# Side-chain replacements in a minibinder against ArsC

The target is ArsC, a bacterial arsenate reductase. Its site comprises a helix face mixing charged and hydrophobic residues, an adjacent strand and a neighboring loop.

Target sequence: MLVICTHNAARSQMAEALLRWMAGETFEVYSAGTEPKAVHPLTIRVLEEMGIPTEGLRSKGVDEFLGQSFDFVITVCDQAKERCPVFPGGEQIHWSFPDPSAVQGSEEEQLEFFRRVRDMIAQRLRLWLSVTLREQRRGSVP

Starting binder, 90 residues: SFRRRIEAILALLWRLMGRLTDEEDREEALMLFENARDNFYWYMSSLRRARRGRRGSRSRRRYLRRHVRIARRAFMRFFRRLRRLLRERL

Predicted complex (target, then binder):
Amino acid sequence: MLVICTHNAARSQMAEALLRWMAGETFEVYSAGTEPKAVHPLTIRVLEEMGIPTEGLRSKGVDEFLGQSFDFVITVCDQAKERCPVFPGGEQIHWSFPDPSAVQGSEEEQLEFFRRVRDMIAQRLRLWLSVTLREQRRGSVP
Amino acid sequence: SFRRRIEAILALLWRLMGRLTDEEDREEALMLFENARDNFYWYMSSLRRARRGRRGSRSRRRYLRRHVRIARRAFMRFFRRLRRLLRERL
């Protein structure tokens, strides 16, 4: 599974870390950006608040993954859906999440918005995994 | 318009989902609905981009058309699955 946003600094890093924590035994998870930048410090902080491992998180360009096949390619920001390369062989899907970096305000206001986006992503992943793993157990291919 | 018609259908499907009693059906319906909604707006955006770029280069036009096809496929997959689930359970 490959999760893509613009900078690979917040939303796609949250998704990578959370998905690896929830289902890393079932999925190989990677994330990338169309215009990579450093991982946001608040991304790390809100993941650590949940006890999610953050070692080895780094921002990567989509170029590192070109030509590879993934079962799922998921874009998680509106800008990435417009600039994402086409990947062969799998499902390419969009999940819309707010940009946690868009909030102007105190450090506490910014942190609270990062927490909200983290929780939105976690809920979306929990639901996706519950249905997807249940389908695999049921032999969902008719 | 097509956009408004699909938005009305999605609103109806949302209301029908409220009638589901089985927890696994409710989870599946919610997953399908969220994906249908997000990928519908991706599909609408991709159509606008393709229209705006119709005077662009051949490679740009091909790129935009591929995105239209991929977004449409994603939307239709989740949309059809949701409608089928509700038809079967309600």
């Amino acid at each position: 599974m490959l999760v893509i946003c613009t900078h690979n600094a917040a939303r796609s890093q949250m998704a990578e870390a959370l998905l690896r924590w929830m289902a890393g035994e079932t999925f190989e998870v990677y994330s990338a950006g169309t215009e990579p930048k450093a991982v946001h410090p608040l991304t790390i902080r809100v993941l650590e608040e949940m006890g999610i491992p953050t070692e080895g998180l780094r921002s990567k360009g989509v170029d590192e993954f070109l030509g590879q096949s993934f079962d799922f390619v998921i874009t998680v920001c509106d800008q990435a859906k417009e600039r994402c390369p086409v990947f062969p062989g799998g499902e390419q899907i969009h999940w819309s999440f707010p940009d946690p970096s868009a909030v102007q305000g105190s450090e506490e206001e910014q942190l609270e918005f990062f927490r909200r986006v983290r929780d939105m992503i976690a809920q979306r992943l929990r639901l996706w995994l519950s249905v997807t793993l249940r389908e695999q157990r049921r032999g969902s291919v008719p | 318009s097509f956009r408004r018609r699909i938005e009305a259908i999605l609103a109806l499907l949302w209301r029908l989902m409220g009638r589901l009693t089985d927890e696994e059906d409710r989870e599946e319906a919610l997953m399908l609905f969220e994906n249908a909604r997000d990928n519908f707006y991706w599909y609408m955006s991709s159509l606008r981009r393709a229209r705006r770029g119709r005077r662009g280069s051949r490679s740009r036009r091909r790129y935009l058309r591929r995105h239209v096809r991929i977004a449409r496929r994603a939307f239709m997959r989740f949309f059809r699955r949701l409608r089928r689930l509700l038809r079967e359970r309600l």

Nothing here was assayed; all structures and effects on binding are model predictions. Each round modifies the best design so far, called the template, and is compared with it.

## Round 1

E34K/I70V alters binder E34, salt-bridged to target R124, and I70, which rests on target V86 and Q92. If we introduce this pair, we see much looser predicted binding. No reliable complex emerges. Lysine may repel R124, and valine offers less packing surface.

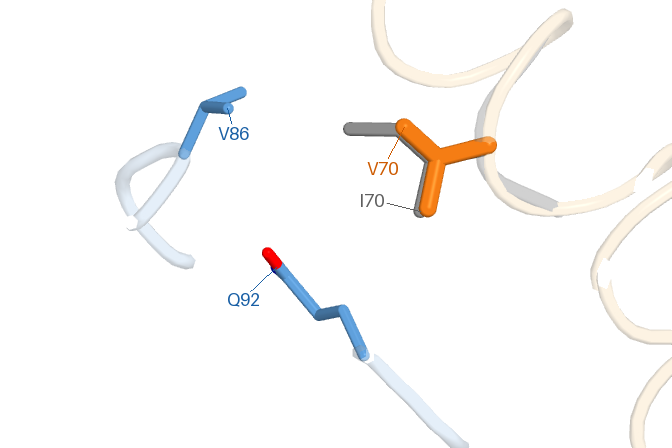
I70V overlaid on the earlier pose near V86 and Q92, with the old side chain gray, the new one orange and target residues blue. These views use one predicted model apiece and draw its polar contacts as dashes; the text counts only contacts that most of the models share.

## Round 2

E24N/F78W changes binder E24, paired with target R134 and R138, and F78, which contacts target I93 and W128. In the model, this mutant looks like a large step backward. N24 leaves the interface and W78 retains only I93, suggesting that the larger ring fits poorly.

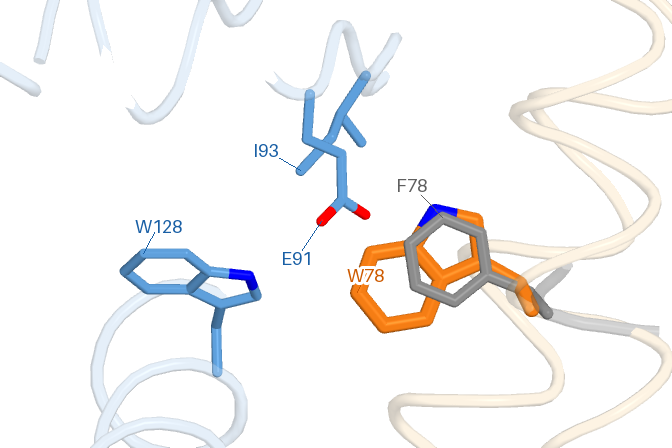
F78W with target E91, I93 and W128.

## Round 3

E28R/I70L replaces binder E28, lying on target V131 near the like-charged E135, and I70, against target V86 and Q92. The variant is predicted to be strongly affinity-lowering. Neither new residue keeps a stable contact, and hydrogen bonds from binder E24 and S45 disappear. Arginine might have complemented E135, but no such pair forms.

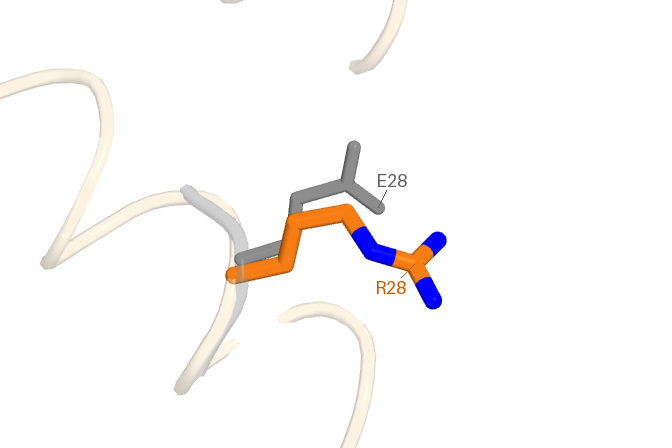
E28R, with the old binder overlaid on the new pose and no target residue close enough to draw.

## Round 4

E27L/A74I affects binder E27, which contacts target L127 and bonds to S130 and R134, and A74, which grazes target Q92. With these replacements, the complex is expected to form far less readily. Its geometry is uncertain. Leucine cannot make the polar bonds of E27, and isoleucine may crowd Q92.

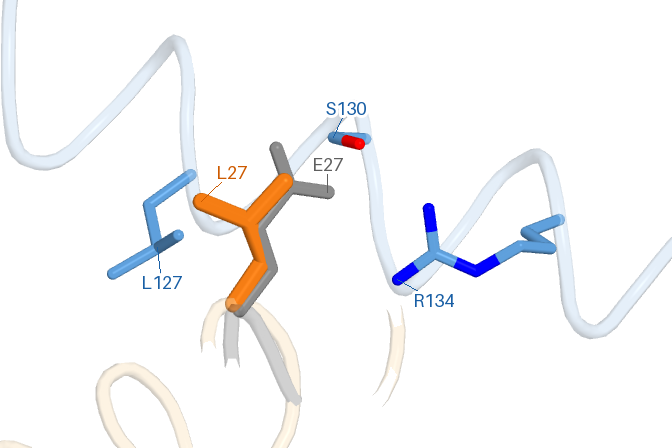
E27L overlaid on the earlier pose near target L127, S130 and R134.

## Round 5

E24L/W42Y removes the salt bridges from binder E24 to target R134 and R138, and replaces W42, which spans target K81, Q92, I93 and H94. The pair renders the modelled binder stickier toward the target and becomes the template. L24 keeps the packing and backbone hydrogen bond with R134, Y42 touches only H94, and binder H67 gains target V86. Leucine may suit the hydrocarbon stem of the arginine.

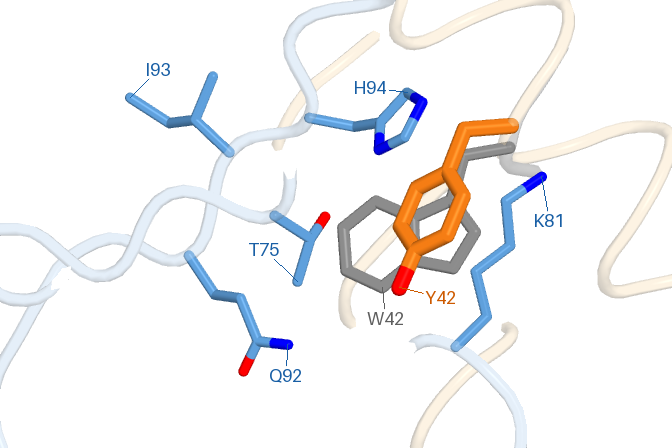
W42Y with target K81, Q92, I93 and H94.

## Round 6

R37M/Y42Q changes binder R37, near the like-charged target R124, and Y42, against target H94. So edited, the binder is predicted to bind much less strongly. The model finds no dependable pose. Losing the ring beside H94 may outweigh any relief of repulsion.

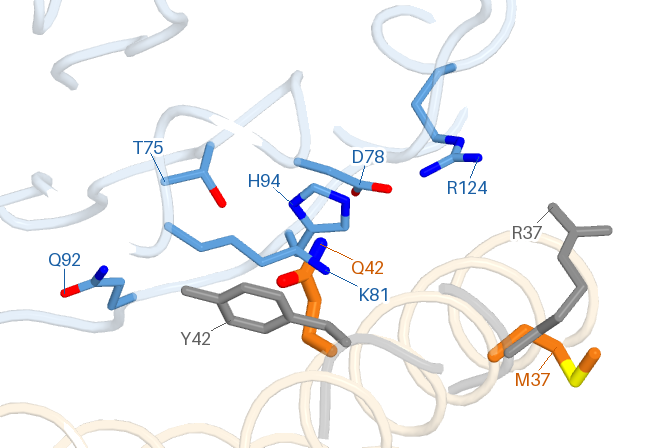
Y42Q and R37M overlaid on the earlier pose near target Q92, H94 and R124.

## Round 7

L24D/L64N replaces binder L24, against target R134, and L64, which has no lasting target contact. If we introduce both, predicted binding holds about steady, and the template stays. D24 trades the backbone hydrogen bond for a salt bridge to R134, while N64 remains uninvolved. Position 24 apparently accepts either an acid or leucine.

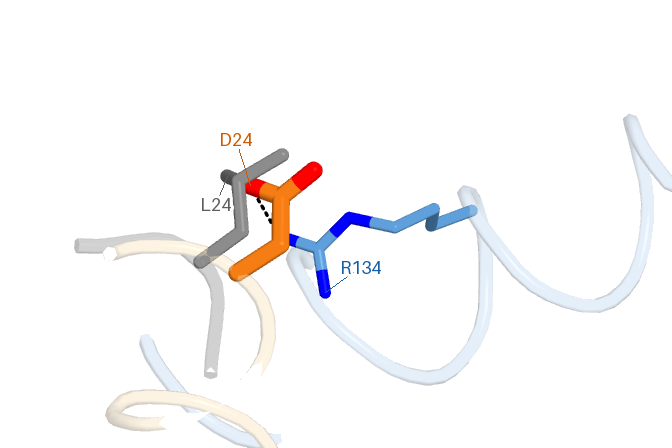
L24D beside target R134.

## Round 8

M31K/D38N alters binder M31, set among target L127, W128 and V131, and D38, bonded to target R124 and the S96 backbone. Computationally, the mutant looks like a major setback. No convincing complex is obtained. Lysine would bring charge into a hydrophobic patch, while asparagine forfeits the salt bridge.

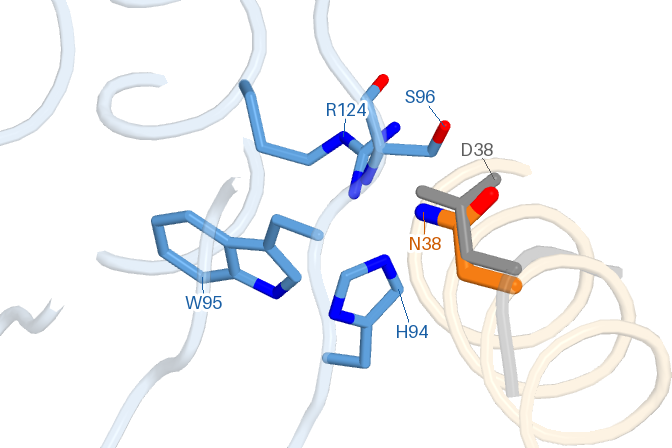
D38N overlaid on the earlier pose near target H94, W95, S96 and R124.

## Round 9

N39G/R49E changes binder N39, hydrogen-bonded to the target H94 backbone, and R49, against the like-charged target K81. This variant is classed as sharply affinity-lowering in the prediction. Its placement is unresolved. Glycine removes the bonding side chain and may weaken the helix, masking any benefit of the charge reversal.

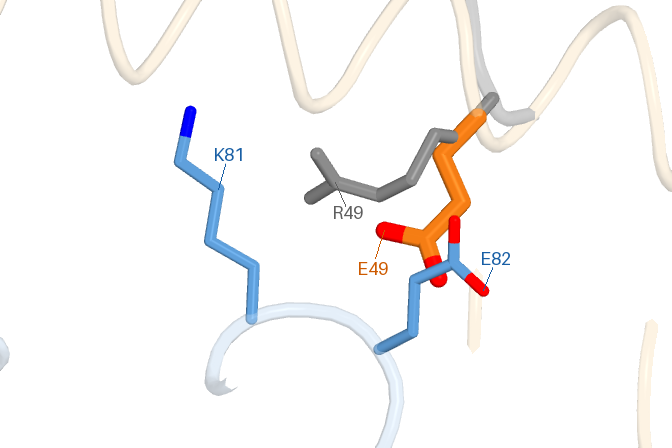
R49E overlaid on the earlier pose near target K81 and E82.

## Round 10

G18A/Y42W replaces binder G18, outside the interface, and Y42, against target H94. The complex is expected to form about as readily, so the template is kept. A18 makes no contact, and W42 again reaches target K81, Q92 and I93. The two rings seem comparable, hinting that E24L supplied the gain in round 5.

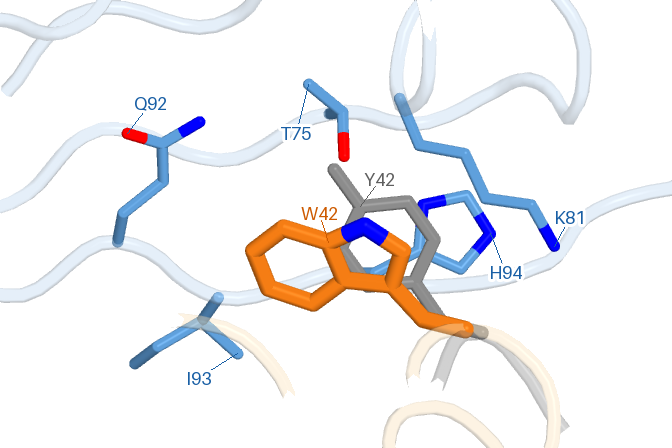
Y42W with target K81, Q92, I93 and H94.

## Round 11

N35F/R66M affects binder N35, hydrogen-bonded to target W95, and R66, on target V86. The pair leaves the binder far less sticky in the model. No trustworthy pose results. Phenylalanine cannot keep the hydrogen bond and may be too bulky here.

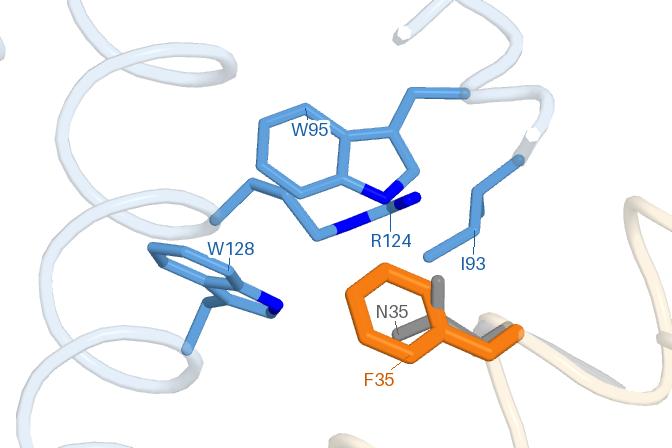
N35F overlaid on the earlier pose near target I93, W95, R124 and W128.

## Round 12

E34L/Y42W changes binder E34, salt-bridged to target R124, and Y42, against target H94. The edited binder is predicted to bind more strongly and becomes the template. L34 lies along R124 and hydrogen-bonds to it through the backbone, while W42 contacts V86 and H94. Binder N35 also gains a bond to R124, and R37 no longer crowds that charge. Since Y42W changed little in round 10, leucine is the likelier contributor.

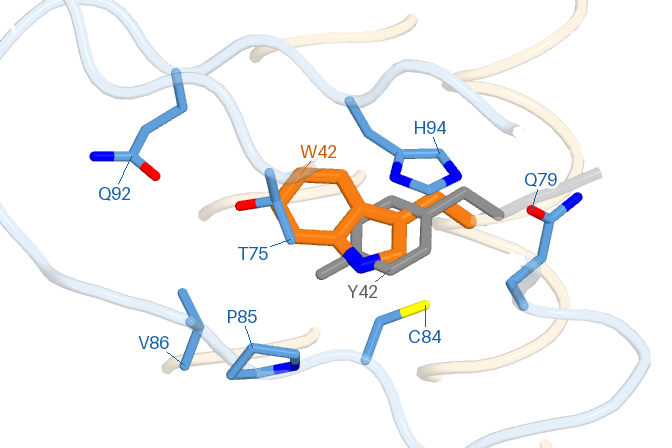
Y42W with target Q79, V86, Q92 and H94.

## Round 13

E28Q/R81N neutralizes binder E28, on target V131 near E135, and R81, salt-bridged to E135. If we introduce these replacements, computed binding becomes much looser. Q28 keeps V131, but N81 loses the target, and binder W42 shifts from V86 to K81. The missing salt bridge is a plausible cause.

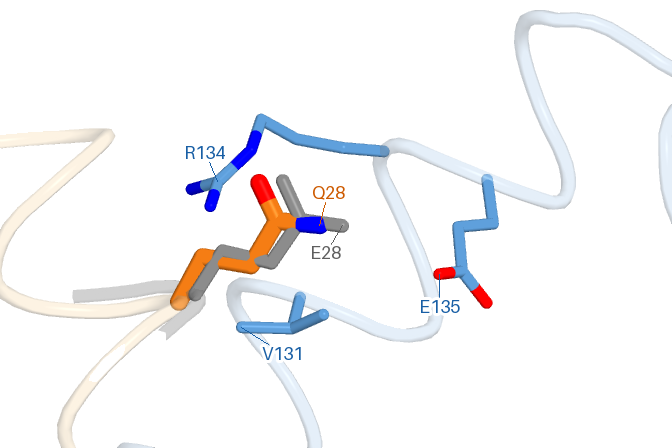
E28Q with target V131, R134 and E135.

## Round 14

Y63W/F78D replaces binder Y63 and F78, which rest on target V86 and I93, respectively. The mutant looks far poorer in the prediction. The model cannot place it with confidence. Aspartate probably suits the nonpolar I93 badly, though the larger ring at 63 could also interfere.

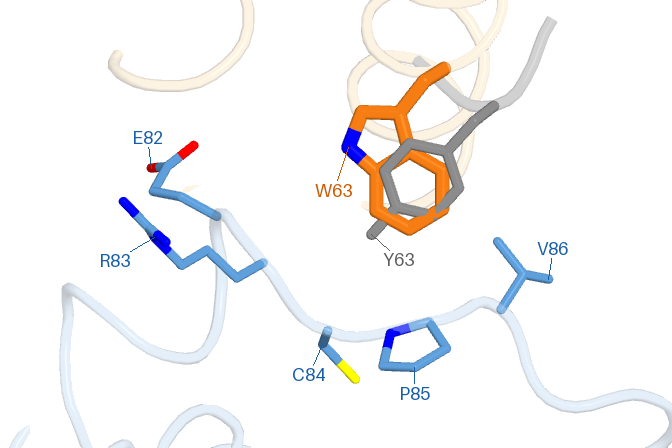
Y63W with target R83, C84, P85 and V86.

## Round 15

E27K/R60Q alters binder E27, bonded to target S130 and R134, and R60, near the like-charged target R83. The variant is modelled as strongly affinity-lowering. K27 keeps only L127, Q60 makes no stable contact, and binder E28 takes over the salt bridge to R134. Together with round 4, this suggests that position 27 needs its acid.

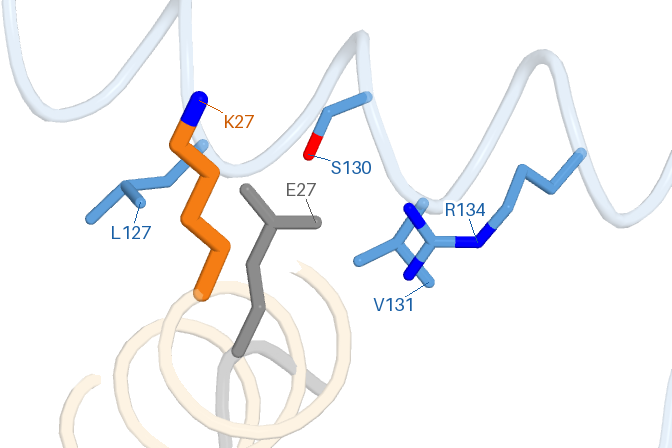
E27K with target L127, S130, V131 and R134.

## Round 16

L34E/Y41S changes binder L34, along target R124, and Y41, on target Q79. After these replacements, the complex is expected to form less readily. E34 regains its salt bridge, but binder N35 loses its bond to R124, R37 again approaches that charge, and S41 merely brushes target K81. This fits a preference for leucine at 34, although lost Q79 packing may contribute.

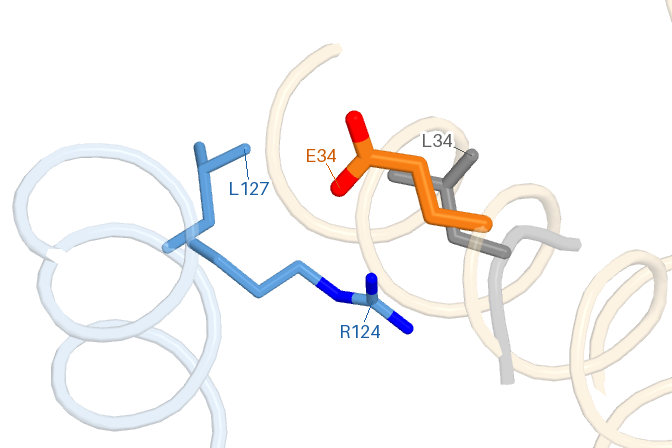
L34E with target R124 and L127.

## Round 17

L34I/D38E replaces binder L34, along target R124, and D38, which bonds to R124 and S96 while packing against H94 through S96. The pair makes the binder much less sticky by prediction. I34 only grazes R124 and L127, and E38 keeps its polar bonds but loses the packing. Branching and length apparently matter even when the chemistry is conserved.

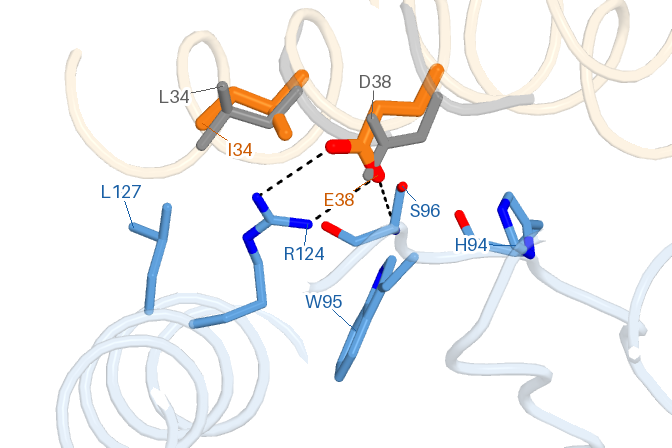
D38E and L34I with target H94, W95, S96, R124 and L127.

## Round 18

L24F/F78V changes binder L24, on target R134, and F78, on target I93. The resulting binder is expected to bind far less strongly. F24 still meets R134, whereas V78 loses the target, so valine is probably too short.

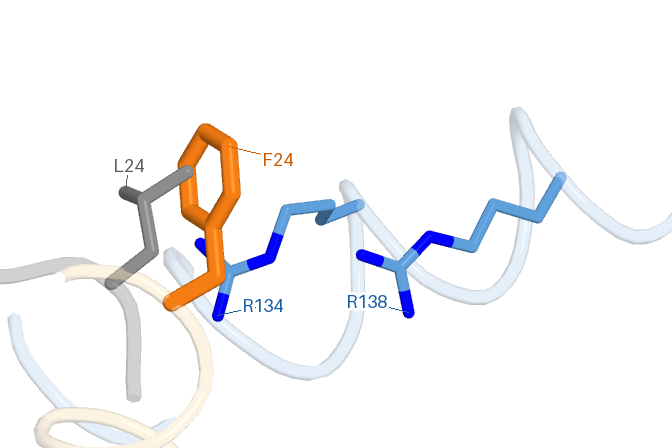
L24F with target R134 and R138.

## Round 19

Y41R/R49Q affects binder Y41, on target Q79, and R49, which lies against the like-charged target R83 and bonds to the C84 backbone. If we introduce both, predicted binding is essentially unchanged, and the template stands. R41 preserves the Q79 contact, while Q49 only skims R83 and C84. Reduced repulsion may offset the lost hydrogen bond.

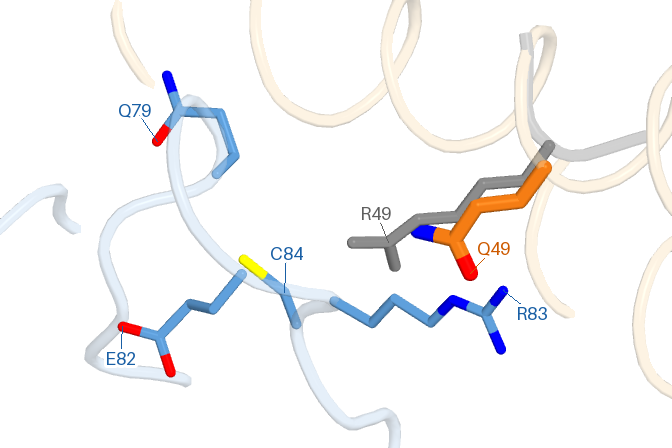
R49Q with target Q79, R83 and C84.

## Final design and site preferences

The best design comes from round 12 and has a confidently modelled interface. It is predicted to bind better than the start and differs only by E24L/E34L, since W42 was restored.

Final sequence: SFRRRIEAILALLWRLMGRLTDELDREEALMLFLNARDNFYWYMSSLRRARRGRRGSRSRRRYLRRHVRIARRAFMRFFRRLRRLLRERL

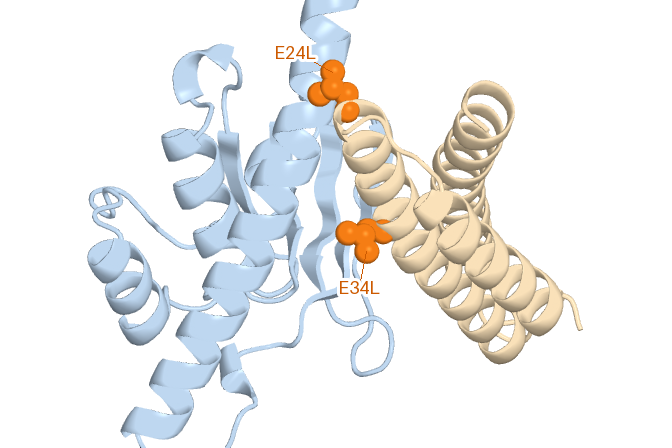
The final complex, with the target pale blue, the binder pale orange and side chains differing from the start as orange spheres.

Because replacements came in pairs, preferences at single positions remain inferences. Along the target helix, the predictions favor leucine at binder positions 24 and 34 against R134 and R124, although aspartate is tolerated at 24. They also favor binder E27 for target S130 and R134, M31 for the hydrophobic patch of L127, W128 and V131, and R81 opposite E135.

Along the target strand, the favored residues are short and polar: binder N35 bonds to W95, D38 to S96 and the nearby R124, and N39 to H94. Packing is best served by tryptophan or tyrosine at binder position 42 against target H94, isoleucine at 70 against V86 and Q92, and phenylalanine at 78 against I93. Positions 41 and 49, facing the loop, allow some variation.

The predictions argue against lysine at binder positions 27, 31 or 34, against removing the ring at 42, and against resizing the side chains at 38, 70 or 78. Relieving a like-charge contact or restoring a salt bridge does not by itself ensure better predicted binding.